Biochemist: A binder has to cover exposed hydrophobic side chains while accommodating the charges and backbone groups among them. How does that play out on this DUF982 domain-containing protein?

The target sequence is MIEINWGQPLSLVMSPAGDVQKFSTIEQVKYWLMKRWPIADEARSTALLQVEAAMDCVVPVDVARHAFVSAARSAGFIPEKPVNYTARQAA

The starting minibinder, 83 residues long, is PSRLLSMIISNMGIDEAETAENLNMYIAKWRKKNGPPSDKQLYDVVSDWFSKPLKVAGISEDEHRDELRALVDEWFEMAKRNQ

Here is the predicted structure of the unmutated complex.
């Protein structure tokens, strides 16, 4: 109840070798944006702002998720499809 | 609802009921880390929380300083009662 639910883990292909990083918590996402991000562009700054806002219960987590995906694309990372994506078609 | 609260709700994609729930969650998170707040600490936590949506929306605090203070004062009193 106090913890911010990130939702389904988000996977990013983070290197040409195909290394995948899985982001399962909002704290992990914030850490990577702050300490492990390869560039400092507007998309990173926006993502960090929205992630911090979601952690502080200011905006919905979906806002932070979209901003993070945008920052990942801007940094050259490739989002992988969610694990449960194919299961939704079965309704 | 105040004019400033309406701007916050509009920009953040939440409603007034969600604002109350979210503020209570923020206070609870602070309490878990720091223990029960004094009145001064609770006021500062509420004030800090309300400054965040202004930063996110790019709204100048200086332009809304009196409205922000009034909003924080009102919601601080509500937070005290809801503890």
């Amino acid at each position: 109840m106090i913890e911010i639910n990130w939702g389904q883990p988000l996977s990013l292909v983070m290197s040409p070798a195909g290394d995948v990083q899985k982001f399962s918590t909002i704290e992990q996402v914030k850490y990577w944006l702050m300490k492990r991000w390869p560039i400092a562009d507007e998309a990173r700054s926006t993502a960090l702002l929205q992630v911090e806002a979601a952690m502080d219960c200011v905006v919905p987590v979906d806002v932070a998720r979209h901003a993070f995906v945008s920052a990942a694309r801007s940094a050259g990372f490739i989002p992988e499809k969610p694990v449960n994506y194919t299961a939704r078609q079965a309704a | 609802p105040s004019r400033l609260l309406s701007m916050i709700i509009s920009n953040m994609g939440i409603d007034e009921a969600e604002t109350a729930e979210n503020l209570n969650m923020y206070i609870a998170k602070w309490r878990k880390k720091n223990g029960p707040p004094s009145d001064k600490q609770l006021y500062d936590v509420v004030s800090d929380w309300f400054s965040k949506p202004l930063k996110v929306a790019g709204i100048s605090e200086d332009e809304h300083r009196d409205e922000l203070r009034a909003l924080v004062d009102e919601w601080f009193e509500m937070a005290k009662r809801n503890q």

Structural biologist: The structures are computed, and each outcome reflects a prediction about the interface rather than a measured affinity. Every trial changes the best binder so far, which we'll call the parent.

Biochemist: M25, in the binder's second helix, rests against target C57. Would M25L hurt how it sticks?

Structural biologist: No, the prediction shows no real effect, so the parent stays. Leucine only grazes C57, and binder K29 loses contact with target I2. Neither loss seems to matter much here.

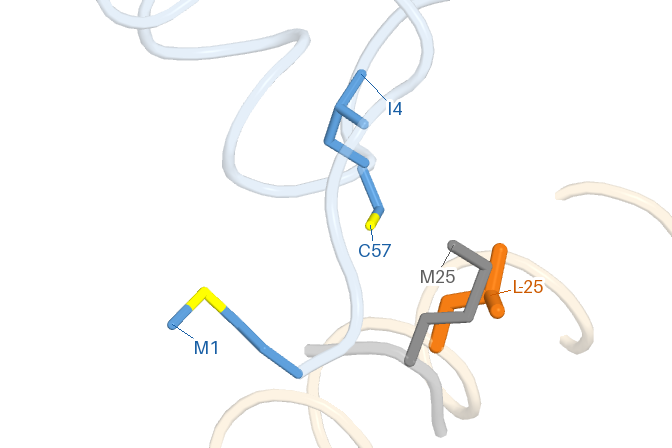
M25L beside target M1, I4 and C57, with the old side chain gray, the new one orange and target residues blue. These views use one predicted model apiece and draw its polar contacts as dashes; only those that persist from model to model count as bonds in the text.

Biochemist: W49, in helix 3, lies against target C57 and V58 and hydrogen-bonds to the backbone of target D56. Which direction does binding move with W49M?

Structural biologist: Downward, by prediction. The variant has no reliable placement on the target. Perhaps a flexible methionine cannot replace a broad aromatic face.

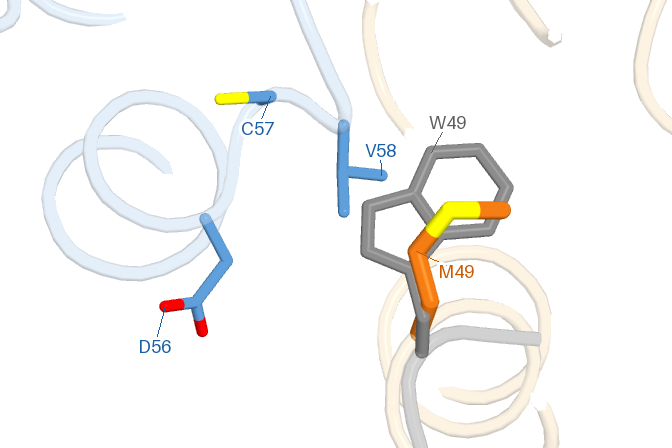
W49M laid onto the parent's pose, with target D56, C57 and V58.

Biochemist: N22, in helix 2, touches target C57 and hydrogen-bonds to its backbone. Sort N22I: stronger binder, weaker binder, or no change?

Structural biologist: A weaker predicted binder, with a pose too uncertain to read. Isoleucine has no amide, so losing a polar group may be the cost.

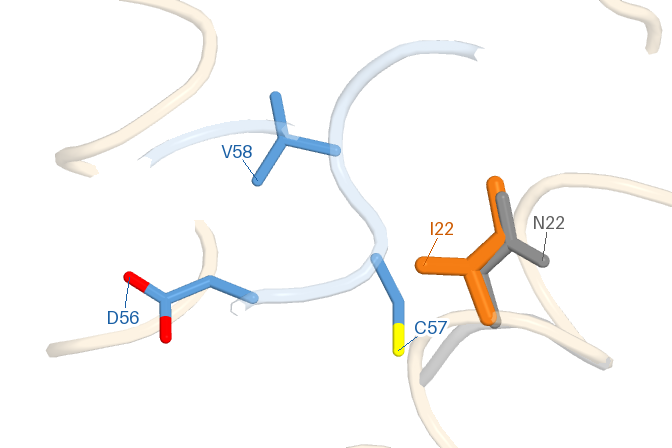
N22I laid onto the parent's pose, with target D56, C57 and V58.

Biochemist: K29, also in helix 2, touches target I2 and hydrogen-bonds to the backbone of target M55. Could K29H give a tighter hold?

Structural biologist: No, a looser hold is expected. No dependable pose emerges, but histidine is shorter and mostly neutral, so it may lack the necessary reach and charge.

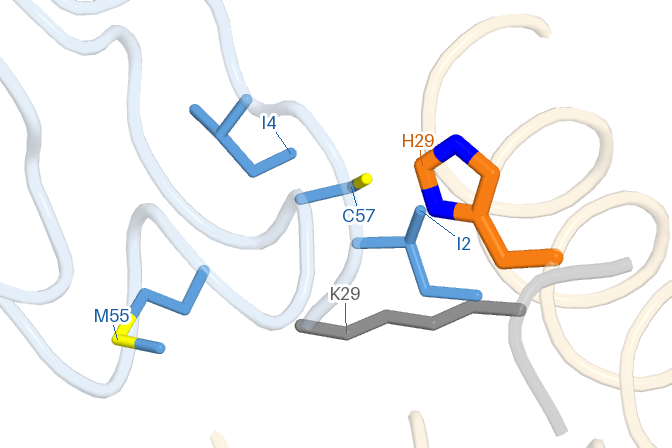
K29H near target I2, I4, M55 and C57.

Biochemist: Back to binder W49, with its contacts along target D56 to V58. Would W49F hurt?

Structural biologist: Yes, it's predicted to hurt, and the new contacts are uncertain. Phenylalanine lacks tryptophan's ring NH, and this parent may depend on that hydrogen-bond donor.

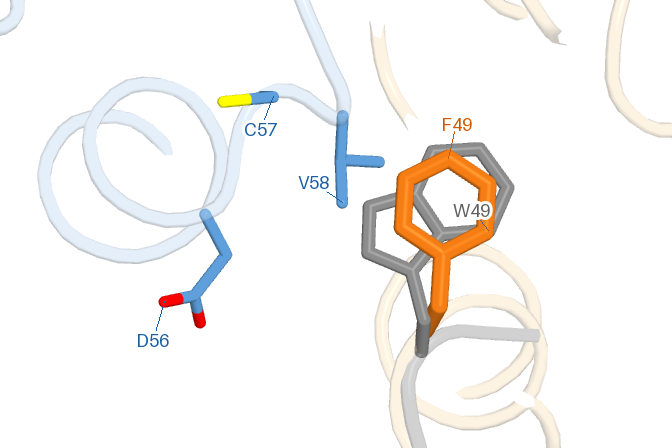
W49F laid onto the parent's pose, with target D56, C57 and V58.

Biochemist: M12, in helix 1, sits against target V58 and V59. Which way does binding move with M12F?

Structural biologist: Downward in the prediction, again without a trustworthy pose. A rigid ring may fit poorly where methionine can bend.

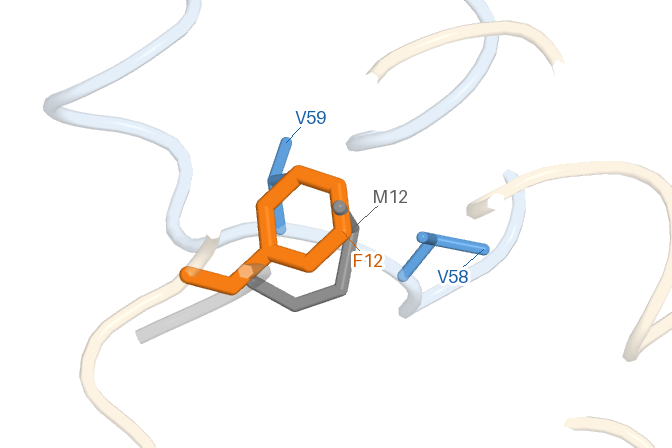
M12F beside target V58 and V59.

Biochemist: P53, in helix 3, touches target V58. Where does P53L belong: stronger, weaker, or unchanged?

Structural biologist: Far stronger by prediction, and it becomes the parent. Leucine still meets V58. Binder E18 gains contact with target P60, binder N22 reaches V58, and binder K29 forms a salt bridge with target D56. The earlier backbone hydrogen bonds from binder N22 and W49 go, as does the packing of binder K52 against D56. Leucine probably covers the valine better and suits a helix better, since it restores the backbone NH that proline lacks.

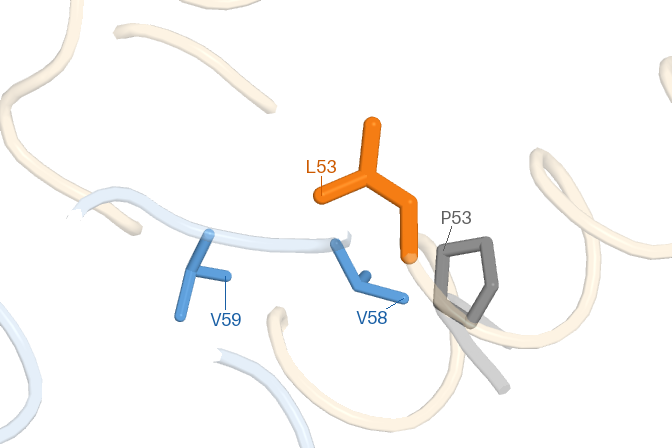
P53L beside target V58 and V59.

Biochemist: Binder N22 now touches target C57, V58 and V59. Could N22Q tighten the hold?

Structural biologist: Yes, a tighter hold is predicted, and the change is carried forward. Glutamine meets target V58, V59 and P60. Its extra methylene seems to reach farther along the loop while keeping a polar tip.

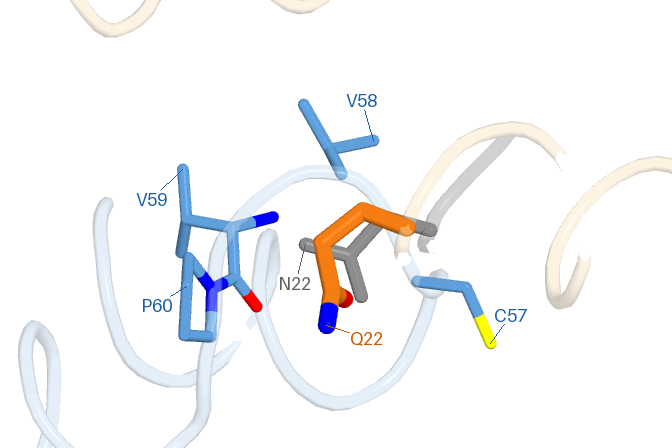
N22Q along target C57, V58, V59 and P60.

Biochemist: Y26, in helix 2, leans on target D56 and C57. Would Y26R hurt?

Structural biologist: Yes, predicted binding suffers. Arginine only brushes those residues, and binder K29 loses its salt bridge to D56. A positive charge near aspartate sounds attractive, but here it may sacrifice the ring's packing and disturb an existing pair.

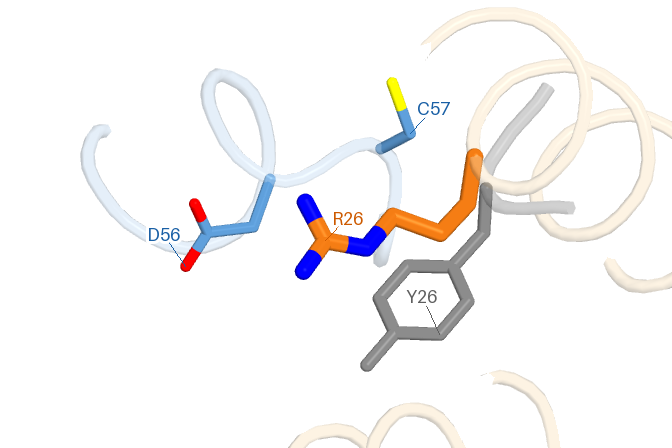
Y26R beside target D56 and C57.

Biochemist: Binder L53 rests on target V58. Which direction does L53F take us?

Structural biologist: Downward in predicted binding. The ring reaches target V58 and V59, binder Q22 gains hydrogen bonds to the target backbone at C57 and V59, and binder Y26 meets V58. However, binder W49 loses the bond it makes in this parent to the C57 backbone. The ring may be too bulky, shifting the fit despite the added contacts.

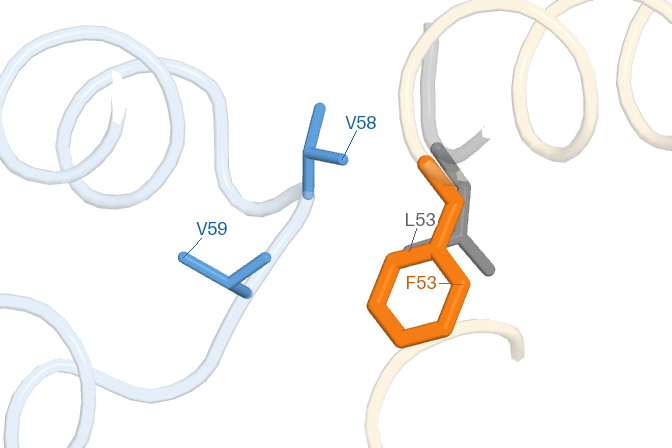
L53F beside target V58 and V59.

Biochemist: So binder W49 now hydrogen-bonds to the backbone of target C57, besides touching target V58. How would you sort W49F in this parent?

Structural biologist: As a stronger predicted binder, and the new parent. Phenylalanine keeps the V58 contact without the hydrogen bond, while binder Y26 shifts from C57 to V58. The same change did worse before P53L and N22Q, so perhaps the rearranged interface needs a ring here but no longer a donor.

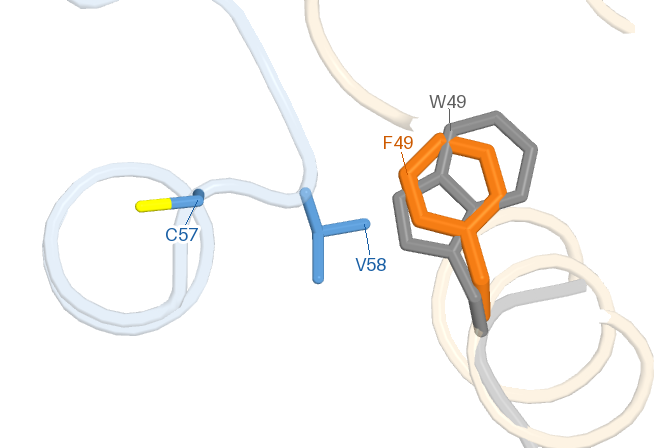
W49F near target C57 and V58, with the old binder laid onto the new pose.

Biochemist: V45, in helix 3, has no consistent contact with the target. Could V45I give a tighter hold?

Structural biologist: No, the modelled hold stays similar, and the parent keeps valine. Isoleucine finds no steady partner either, which probably explains it.

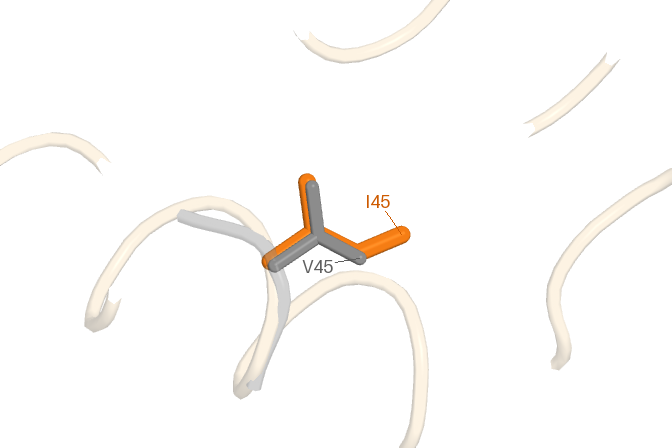
V45I, with no target residue close enough to be drawn.

Biochemist: K32, in helix 2, lies against target M1. Would K32R hurt?

Structural biologist: No, likely no real effect on predicted binding, and lysine stays. Arginine skims target M1 and I2. Either long, positive side chain seems acceptable.

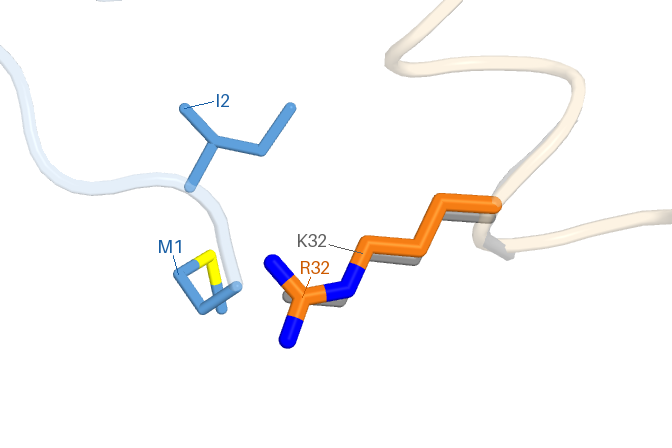
K32R beside target M1 and I2.

Biochemist: Binder M12 now only grazes target Q50, V59 and V63. Which way does binding go with M12R?

Structural biologist: Downward, as computed. Arginine makes glancing contact with target Q50, R88 and A91. Binder I14 gains target V59 and V63, and binder Y26 regains target C57, but binder V56 loses target A53. A charge may be unwelcome beside the target's valines, prompting a poorer arrangement.

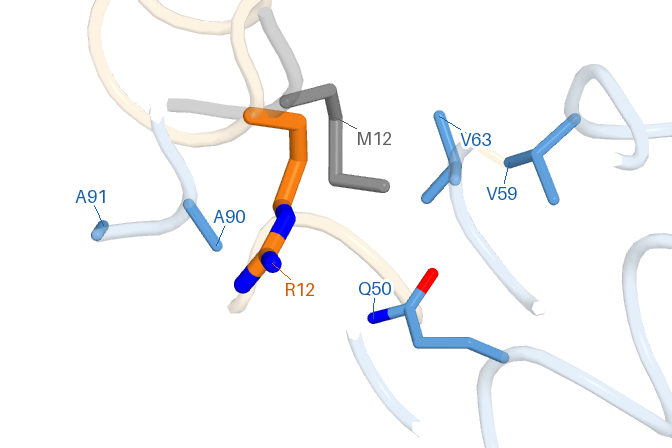
M12R among target Q50, V59, V63, A90 and A91.

Biochemist: G13, in a binder loop, hydrogen-bonds through its backbone to target R88. Is G13S stronger, weaker, or no change?

Structural biologist: No change is predicted, so glycine remains. Serine has no lasting target contact, while binder Y26 picks up target C57. The R88 bond appears dispensable.

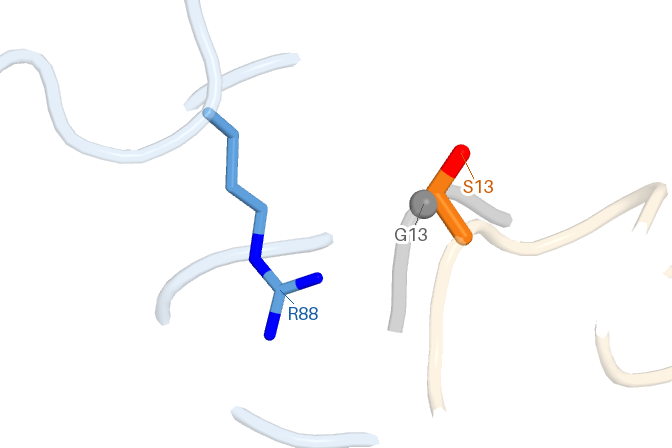
G13S near target R88.

Biochemist: Binder Q22 runs along target V58, V59 and P60. Could Q22F tighten the hold?

Structural biologist: No, a far looser hold is predicted. Phenylalanine keeps those contacts and adds target C57, and binder E18 is no longer near the like charge of target D62. Those contacts don't explain the drop. Together with N22I, it suggests that this position prefers a polar amide.

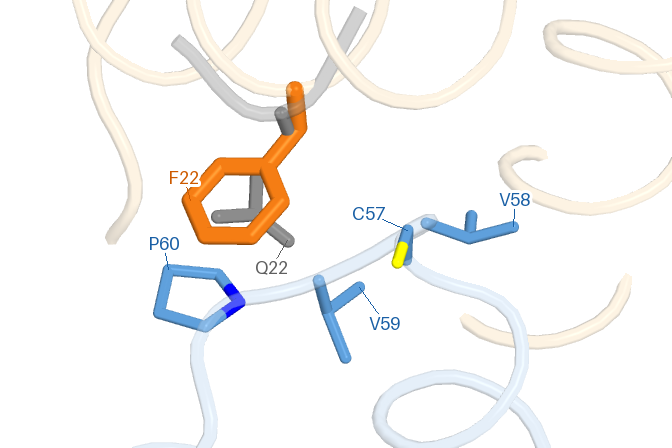
Q22F along target C57, V58, V59 and P60.

Biochemist: Binder F49 presses against target V58. Would F49V hurt?

Structural biologist: Yes, it's expected to hurt. Valine scarcely reaches V58, and binder V56 loses target A53, although binder Y26 gains target C57. The short side chain probably leaves the ring's space unfilled.

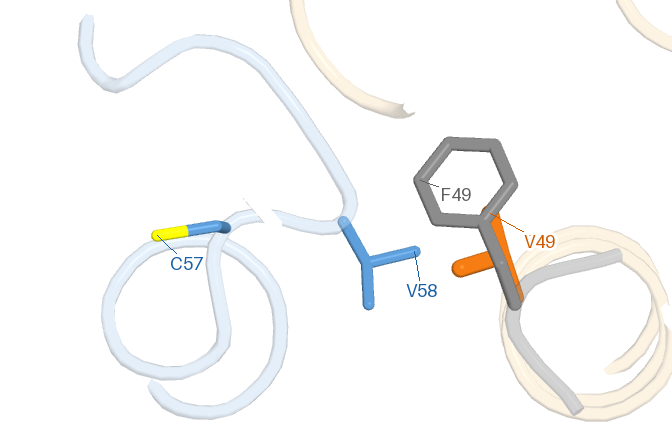
F49V beside target C57 and V58.

Biochemist: With binder M12 just brushing target Q50, V59 and V63, which direction does M12F move binding in this parent?

Structural biologist: Downward again in the prediction. The ring settles against V59 and V63, and binder Y26 gains target C57, so the contacts offer no clear cause. Methionine's flexibility may count for more than closer packing.

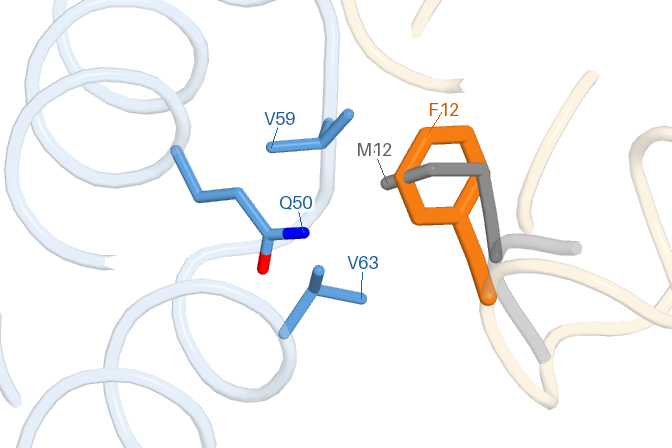
M12F near target Q50, V59 and V63.

Biochemist: Which design comes out best overall?

Structural biologist: The one carrying P53L, N22Q and W49F. It is predicted to bind far better than the start, and its interface is modelled with confidence.

Its sequence is PSRLLSMIISNMGIDEAETAEQLNMYIAKWRKKNGPPSDKQLYDVVSDFFSKLLKVAGISEDEHRDELRALVDEWFEMAKRNQ

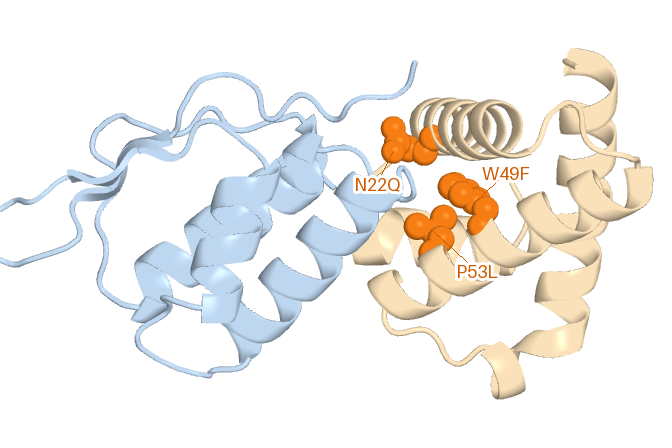
The whole final complex, with the target pale blue, the binder pale orange and the side chains from N22Q, W49F and P53L as orange spheres.

Biochemist: What does this target want from a binder, then?

Structural biologist: The predictions favor surrounding target V58 with binder Q22, Y26, F49, K52 and L53. They prefer leucine at binder position 53, an aromatic ring at 49, with phenylalanine ahead once L53 and Q22 are present, and a long polar amide at 22. Beside that patch, they favor binder K29 and K52 pairing with target D56, tyrosine at 26 packing alongside, and a flexible methionine at 12. Binder positions 13, 25, 32 and 45 tolerate the modest changes tried.

They argue against proline at binder position 53, hydrophobic replacements at 22, histidine at 29, arginine at 12 or 26, and giving up the ring at 49. They also disfavor phenylalanine at 12 or 53 even where it adds contacts, so matching each side chain's size and polarity to its place appears to matter more than touching more of the target.